# Mutating a minibinder against a putative nucleotidyl transferase

The target was a putative nucleotidyl transferase from Nitrospira, possibly a single domain of the full protein.

Target sequence: MKVVPSTPPDLLVLCGGQGTRLRSVLIDRPKPLAMIGSRPFMDFVLDPFVRQGVRRAVLCTGHLGDQFESWYAEHPCEIELVFARETTPLGTAGAIRHAGMWIRGDFFIVANGDSLCGIDLPSLLAAHVERRACATVALIHADHRSDVGFVAMDARQRITRFSEKMPAQRTGFCNAGIYVFNRSAIASIPASRPYSLEADWLPTLLPLGVYGFVSQAPLYDIGTPERLSEFRSIVGSADSLREGCASNRSASCG

Starting minibinder, 65 residues: MKREPVIVAQNIDKEEGLEFLREHLPDAEWKYISENRIELYDKDGKLLAIAKIKGDKANLEIFLN

The two are predicted to dock like this:
């Protein structure tokens, strides 16, 4: 029986992608490096995991991936960073397989590089272990939401189906972009062709046990120019409140 | 034709980094270019990895065959 480790597993962040919806406004940089004030969005993605004890993140990069390396060479992260460069399109699961040699332990965490959810990491990991899951998908409630992915679950929160779109005005669960996988599951990802995490890989894992973990934490993403602008405004408002107390701002961020 | 690395590790523990290279490139020939630079080659002389050492830390670059 596997046991929840005393230190969190390694984090793998999916930072690749070509032809994104933000290309018209971010043509010279990857989406996760979009600046939010003085910090890239990637810092906000990493912060909750670092605060909860993650010590290594593997960034799966693709188009313009060298910019991640340049940024963090000049602005060191407090945890270890490994950059796994995709030289040909591998798909999101293919990127995981490519980076898998740097993942330690029995489990690993995967997060999308263009979304942020302040998940309770110890609870997510405990649920994964208690259910003996092959994979666990963090979920949020979706009310009055757009065409985000829908997840169907049975009474034990075992995922039975993934759907790409839901009509507005429906209550349901949608993918928060954070996962826990058994490291042994990486071997099931084909090496010979591009392979998508959500469209290709996750469905093949359903018979082995894929579970939902419902989170109350808000989900933010920068998937469109509107959402990027909204996130910048949210952070800008928080920074305005802190400008009168620079010493507290520095101490509280430590 | 300049090759680009497929893995770049920054500021990792030196001993762990060198162990990683030994484990994943077991047949590589190690060339100690200087006290701060190690290069790994396959049997045909093709560069497989570079380790740049600074104190107890290292930067690694690993290339496709």
């Amino acid at each position: 029986m596997k046991v929840v480790p005393s230190t969190p597993p390694d984090l793998l962040v999916l930072c690749g992608g070509q032809g994104t919806r933000l290309r018209s406004v971010l043509i010279d940089r990857p989406k996760p490096l979009a600046m939010i004030g003085s910090r890239p969005f990637m810092d906000f993605v990493l912060d909750p995991f670092v605060r909860q004890g993650v010590r290594r993140a593997v960034l799966c990069t693709g188009h313009l991936g060298d910019q991640f390396e340049s940024w963090y060479a000049e602005h060191p992260c407090e945890i270890e960073l490994v950059f796994a460069r995709e030289t040909t399109p591998l798909g999101t699961a293919g990127a995981i397989r490519h980076a898998g040699m740097w993942i330690r332990g029995d489990f690993f965490i995967v997060a999308n590089g263009d979304s942020l959810c302040g998940i309770d990491l110890p609870s997510l990991l405990a649920a994964h272990v208690e259910r003996r899951a092959c994979a666990t998908v963090a979920l949020i409630h979706a009310d009055h939401r757009s065409d985000v992915g829908f997840v169907a679950m049975d009474a034990r929160q075992r995922i039975t189906r993934f759907s790409e779109k839901m009509p507005a005005q429906r209550t349901g669960f949608c993918n928060a972009g954070i996962y826990v996988f058994n490291r042994s599951a990486i071997a099931s990802i084909p090496a010979s062709r591009p392979y998508s995490l959500e469209a290709d890989w996750l469905p093949t894992l359903l018979p082995l046990g894929v579970y939902g973990f419902v989170s109350q934490a808000p989900l933010y993403d920068i998937g469109t120019p509107e959402r990027l602008s909204e996130f910048r405004s949210i952070v800008g408002s928080a920074d305005s409140l802190r400008e009168g107390c620079a010493s507290n701002r520095s101490a509280s961020c430590g | 034709m300049k090759r680009e690395p497929v893995i770049v590790a920054q500021n990792i523990d030196k001993e762990e980094g060198l162990e990683f290279l030994r484990e994943h490139l077991p047949d590589a020939e190690w060339k100690y270019i200087s006290e701060n630079r190690i290069e790994l080659y396959d049997k045909d002389g093709k560069l497989l990895a570079i380790a740049k050492i600074k104190g107890d830390k290292a930067n690694l670059e690993i290339f496709l065959n």

The site lay along an exposed β-strand of the target, from Glu80 to Arg85. Helical residues flanked it, with Glu69 on one side and Met101 and Trp102 on the other, while Arg56 and Arg104 formed a charged patch with Glu80. The binder's first strand paired with the target strand through backbone hydrogen bonds, and its first helix reached Trp102 and the charged patch.

All structures and effects were computed rather than measured, with each effect obtained by comparing how a structure prediction model scored the interfaces. Every trial began from the best design so far, called the working design, and was judged against it.

## Trial 1: I7L + F20I

Ile7, in the binder's first strand, rested against target Ala84 and Trp102, while Phe20, in the first helix, touched target Met101 and Trp102. Changing them to leucine and isoleucine reduced predicted binding.

The variant could not be placed reliably on the target. Both side chains remained hydrophobic, so their altered shape may have mattered, though neither could be blamed alone.

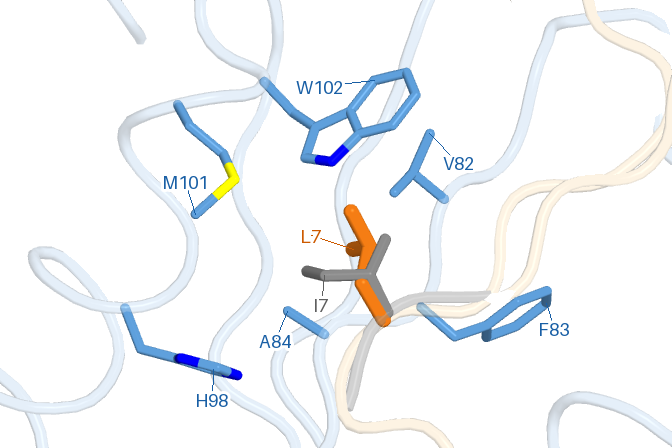
I7L laid onto the earlier design's pose, with the old side chain in gray, the new one in orange and target residues, including Ala84 and Trp102, in blue. Each close-up shows one of several predicted models, with close polar atoms joined by dashes; some don't hold up in repeat predictions, and the text doesn't count them.

## Trial 2: V6I + V8F

These mutations enlarged two valines of the binder's pairing strand. Val6 was hydrogen-bonded, backbone to backbone, with target Arg85. Val8 paired likewise with target Phe83 and lay against both that residue and Glu69. The predicted effect was negative.

No dependable binding mode emerged. Both replacements can make the same backbone bonds as valine, which suggested that added bulk was the difficulty.

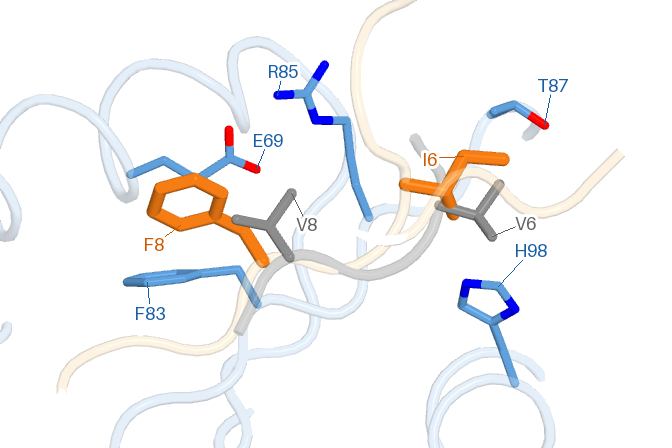
V6I and V8F with target Glu69, Phe83 and Arg85.

## Trial 3: P5I + E16R

Binder Pro5, in the loop before the first strand, touched target Arg85. Glu16, in the binder's first helix, formed salt bridges with target Arg56 and Arg104, although it also lay near the like-charged Glu80. With isoleucine and arginine in their places, computed binding went down.

The modelled complex was uncertain. Arginine at position 16 would face positive charges, a plausible penalty that could not be separated from the loss of proline.

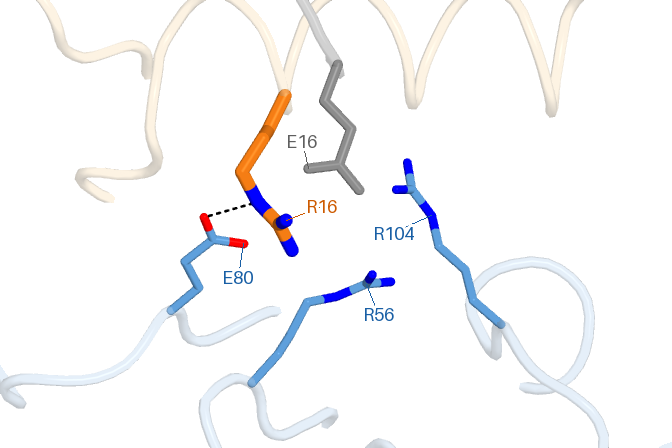
E16R with target Arg56, Glu80 and Arg104.

## Trial 4: F20S + K57R

Serine replaced the binder's Phe20, which lay on target Met101 and Trp102. Arginine replaced Lys57, a fifth-strand residue with no consistent target contact. Predicted binding was greatly improved, and both mutations entered the working design.

Ser20 still touched Trp102, and Arg57 formed a salt bridge with target Glu80. The surrounding packing shifted: binder His24 reached Met101 and Trp102, and binder Ile62 met Trp102, while binder Ala9 and Ile12 lost contact with it. Removing the phenyl ring may have let the helix settle differently, and the new charge pair may have helped, but their shares were unresolved.

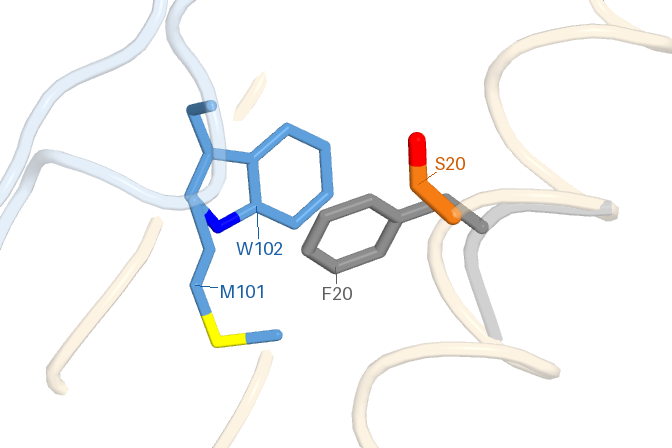
F20S with target Met101 and Trp102.

## Trial 5: R57N + L60R

Both mutations fell in the binder's fifth strand, where Arg57 paired with target Glu80 and Leu60 contacted target Trp102. The variant was far inferior by the score.

Its position on the target was unresolved. Asparagine cannot keep a salt bridge, and arginine at position 60 would bring charge into a nonpolar contact, so either change could have been costly.

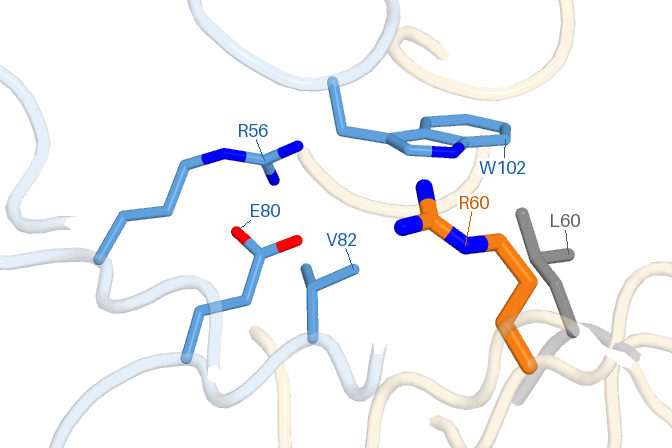
L60R with target Arg56, Glu80, Val82 and Trp102.

## Trial 6: A9L

Ala9, midway along the binder's pairing strand, only grazed target Leu81 and Val82. Substituting leucine sent computed binding sharply down.

The model found no convincing arrangement for the pair. Alanine's light contact evidently did not signal spare room, and a larger side chain probably held the paired strands apart.

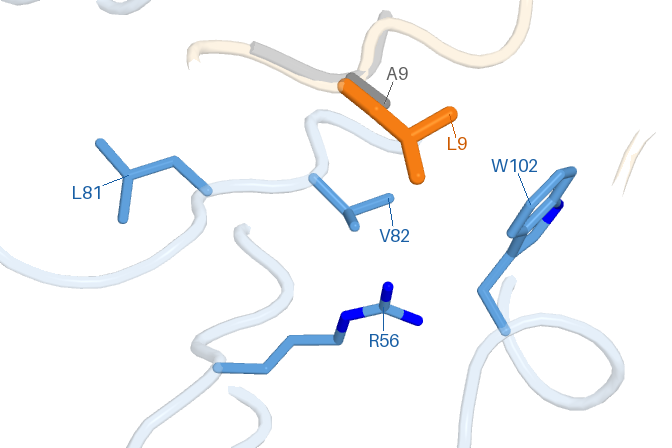
A9L with target Leu81, Val82 and Trp102.

## Trial 7: P5E

Glutamate replaced the binder's loop residue Pro5, which leaned on target Arg85. The predicted effect was strongly negative.

Although an acid beside arginine might seem complementary, no reliable complex was obtained. Proline restricts the backbone and may have organized the entry into the first strand, a reading also compatible with trial 3.

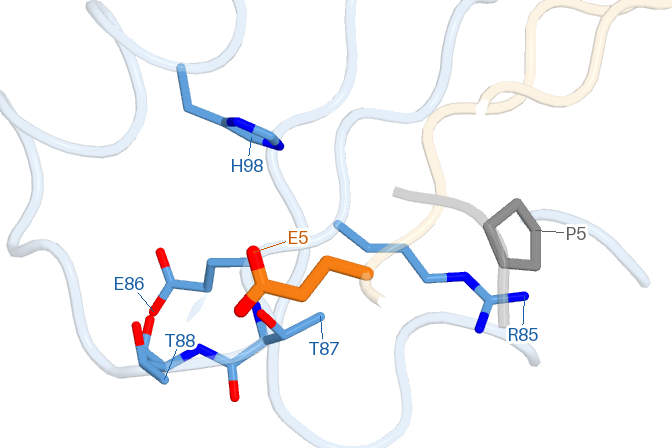
P5E laid onto the earlier design's pose, with target Arg85, Glu86 and Thr87.

## Trial 8: A9W + Q10M

Binder Ala9, in faint contact with target Leu81 and Val82, became tryptophan, and its neighbour Gln10 became methionine. The glutamine had hydrogen-bonded to the backbone of target Glu69, touched Phe83 and paired through its own backbone with Leu81. Predicted binding was greatly reduced.

The placement was too doubtful to yield contacts. Crowding at position 9 would agree with trial 6, although methionine may have contributed.

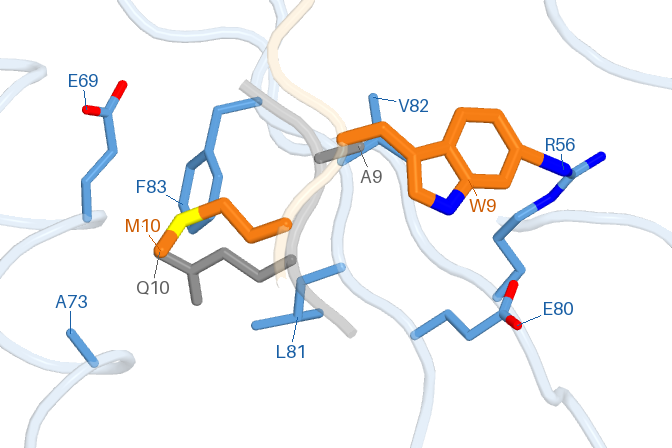
A9W and Q10M with target Glu69, Leu81, Val82 and Phe83.

## Trial 9: E16Q + L60Y

This trial neutralized binder Glu16, the partner of target Arg56 and Arg104, and put tyrosine in place of binder Leu60, which touched target Trp102. Predicted binding was essentially unchanged, and neither mutation was kept.

Gln16 hydrogen-bonded to Arg56 and lay against Arg104, while Tyr60 stayed on Trp102. Elsewhere, binder Ile7 gained packing with target His98 and Met101, and binder Val8 lost packing with target Glu69 and Phe83. Gains and losses may have cancelled, and the salt bridges at position 16 appeared dispensable in this combination.

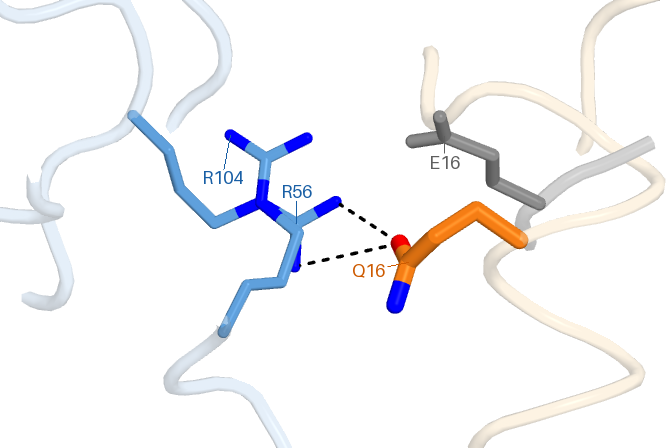
E16Q with target Arg56 and Arg104.

## Trial 10: V8L + Q10L

Leucine replaced both Val8 and Gln10 in the binder's first strand. Each had touched target Phe83, with Val8 also resting on target Glu69 and Gln10 bonding to its backbone. Computed binding went down.

Both leucines preserved the strand pairing and the contact with Phe83, but the hydrogen bond to Glu69 disappeared. Binder Pro5 and His24 lost their packing with target Arg85 and Trp102, respectively, and binder Glu4 came near the like-charged target Asp66. These scattered changes might explain the decline without singling out either leucine.

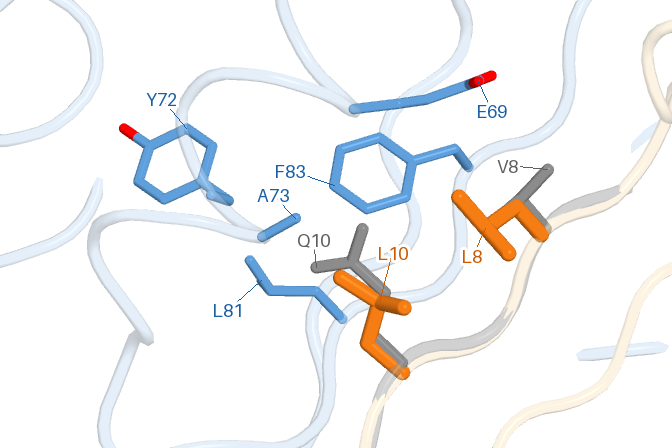
V8L and Q10L with target Glu69, Tyr72, Leu81 and Phe83.

## Trial 11: I7V + I12M

In the binder's first strand, Ile7, against target Ala84 and Trp102, was shortened to valine, and Ile12, against target Glu80, became methionine. The result was inferior by the score.

Val7 retained Trp102 but no longer reached Ala84. Met12 still touched Glu80, yet the salt bridge from binder Arg57 was lost. Thinner packing and the broken charge pair were both plausible causes.

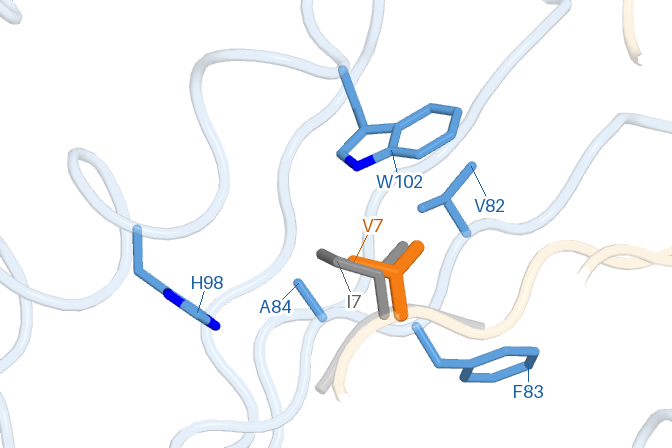
I7V with target Ala84, His98 and Trp102.

## Trial 12: A9T + I12N

Polar residues replaced binder Ala9, which brushed target Leu81 and Val82, and binder Ile12, which lay on target Glu80. The predicted effect was negative.

Thr9 packed against Val82, Asn12 remained on Glu80, and binder Gln10 gained a hydrogen bond to the backbone of target Ala73. However, target Arg85 lost its salt bridge with binder Glu4 and its packing with Pro5, and binder Val8 left target Glu69. Accommodating the new residues may have loosened the far end of the strand.

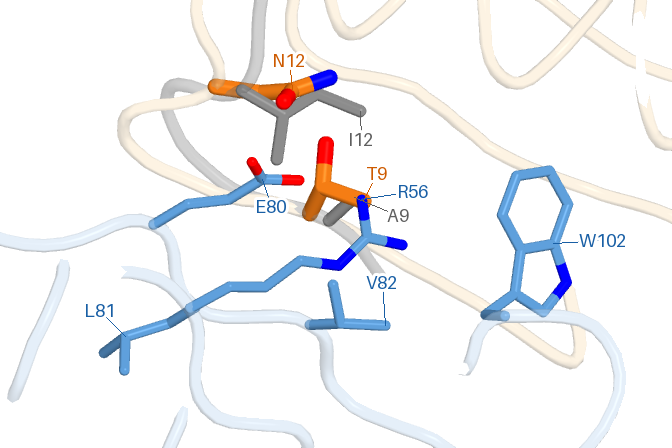
A9T and I12N with target Glu80, Leu81 and Val82.

## Trial 13: I12H

Binder Ile12, next to target Glu80, was changed on its own to histidine. Computed binding fell steeply.

No trustworthy complex remained to inspect. Isoleucine is β-branched and favors extended backbones, so a polar ring may have fitted poorly or supported the strand less well.

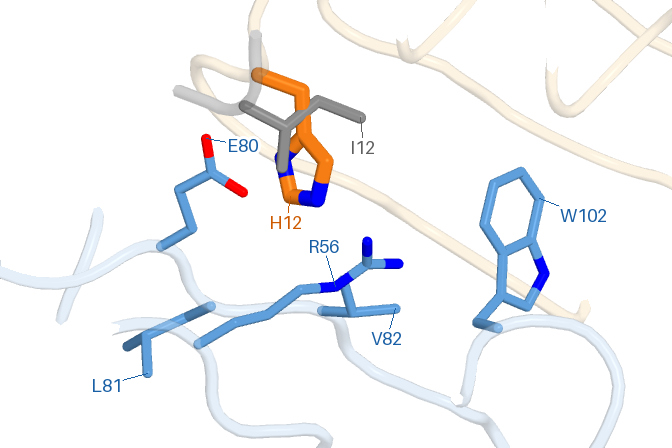
I12H with target Arg56, Glu80 and Val82.

## Trial 14: I7Y + Q10L

Tyrosine replaced binder Ile7, which touched target Ala84 and Trp102. Leucine again replaced binder Gln10, which contacted target Phe83 and the backbones of Glu69 and Leu81. The variant was far superior by the score and became the working design.

Tyr7 kept the old contacts, extended to target His98 and Met101, and hydrogen-bonded to both the backbone and the side chain of His98. Leu10 maintained the strand pairing and nestled against target Tyr72, Ala73 and Phe83. As in trial 10, binder Pro5 and His24 lost packing with Arg85 and Trp102.

A ring tipped with a hydroxyl appeared well suited to a nonpolar recess with polar groups at its edge. Since Q10L had also occurred in an inferior variant, tyrosine was a tempting explanation, but neither mutation was tested alone.

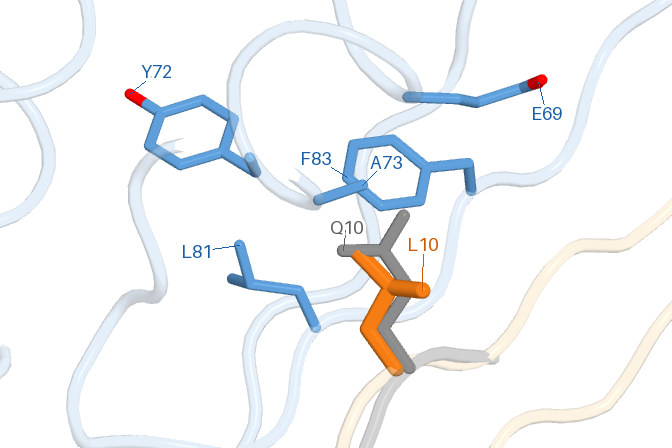
Q10L with target Tyr72, Ala73 and Phe83.

## Trial 15: I12K

Lysine took the place of binder Ile12, which rested against the acidic target Glu80. Predicted binding was greatly reduced.

Lys12 formed a salt bridge with Glu80 but also approached the positive target Arg56. Meanwhile, Glu80 lost its salt bridge with binder Arg57 and its hydrogen bond from the backbone of binder Asp13. The new charge pair apparently displaced existing interactions while adding repulsion, and a new bond from binder His24 to the backbone of target Met101 did not compensate.

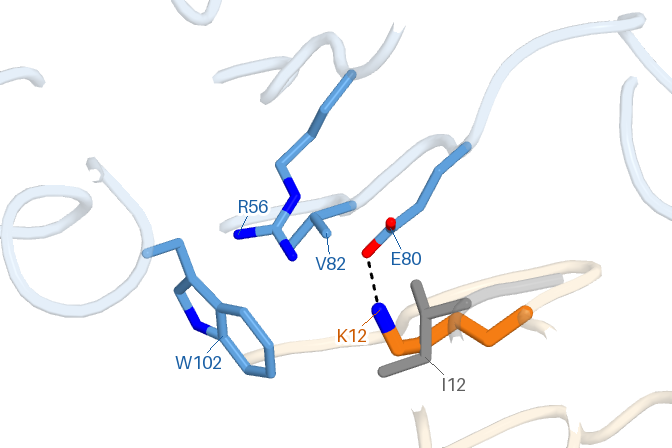
I12K with target Arg56 and Glu80.

## Trial 16: H24W

His24, in the binder's first helix, by now touched only target Met101. With tryptophan there, computed binding went up, and the mutation was carried forward.

Trp24 lay against both Met101 and Trp102 of the target. Its larger ring probably covered this hydrophobic patch more fully than histidine could.

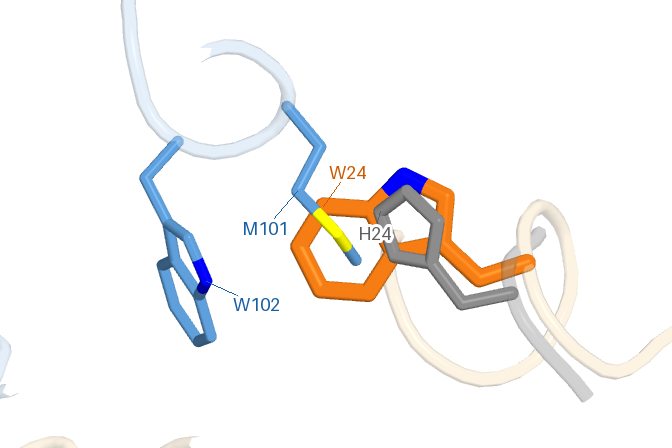
H24W with target Met101 and Trp102.

## Trial 17: P5R + I12L

Binder Pro5, in marginal contact with target Arg85, became arginine, and binder Ile12, on target Glu80, became leucine. The predicted effect was strongly negative.

The binder had no well-defined placement. Arginine would relax the loop and bring like charge toward Arg85, while leucine lacks β-branching. Either explanation fitted the earlier sensitivity of these positions.

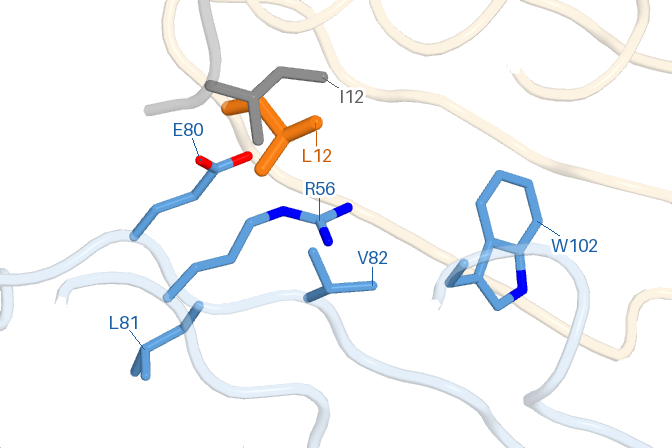
I12L with target Arg56, Glu80 and Val82.

## Trial 18: L64P

Proline replaced Leu64, a residue in the binder's terminal loop with no persistent target contact. Predicted binding was about the same, and the working design kept its leucine.

Pro64 did not engage the target either, which probably explained the indifference.

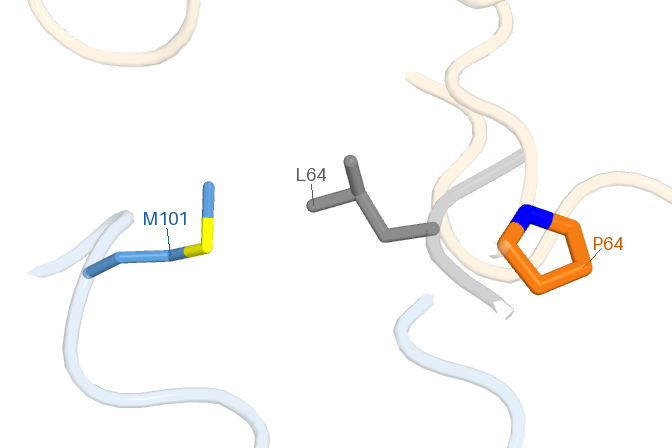
L64P with target Met101.

## The resulting design: I7Y + Q10L + F20S + H24W + K57R

The best design was the one reached in trial 16. Its interface was confidently modelled, and its predicted binding was far better than that of the starting design.

Final sequence: MKREPVYVALNIDKEEGLESLREWLPDAEWKYISENRIELYDKDGKLLAIAKIKGDRANLEIFLN

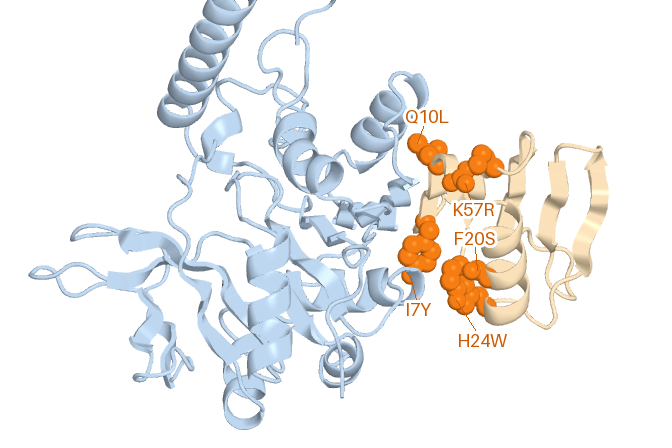
The whole final complex, with the target in pale blue, the binder in pale orange and side chains that differ from the start as orange spheres.

## What the predictions favored

The predictions favored a binder strand whose positions 6, 8 and 10 paired with the backbone of target Arg85, Phe83 and Leu81. On one side, binder Val8 and Leu10 supplied aliphatic packing around Phe83. On the other, the target's Met101 and Trp102 suited large aromatics: tryptophan at binder position 24 and tyrosine at 7, which also hydrogen-bonded to target His98. Binder Ile62 added nonpolar contact, while a small serine sufficed at position 20.

Complementary charges bordered this core, with binder Glu4 facing target Arg85, binder Arg57 facing target Glu80, and binder Glu16 facing target Arg56 and Arg104. Glutamine was tolerated at position 16 alongside L60Y.

The clearest changes to avoid, each tested alone, were a bulkier leucine for Ala9, glutamate for Pro5, and histidine or lysine for Ile12. Paired mutations also cautioned against enlarging Val6 or Val8 and against arginine at positions 16 or 60. Overall, the predictions favored keeping proline at 5, a small residue at 9 and isoleucine at 12, while extending aromatic contact over the target's Met101 and Trp102.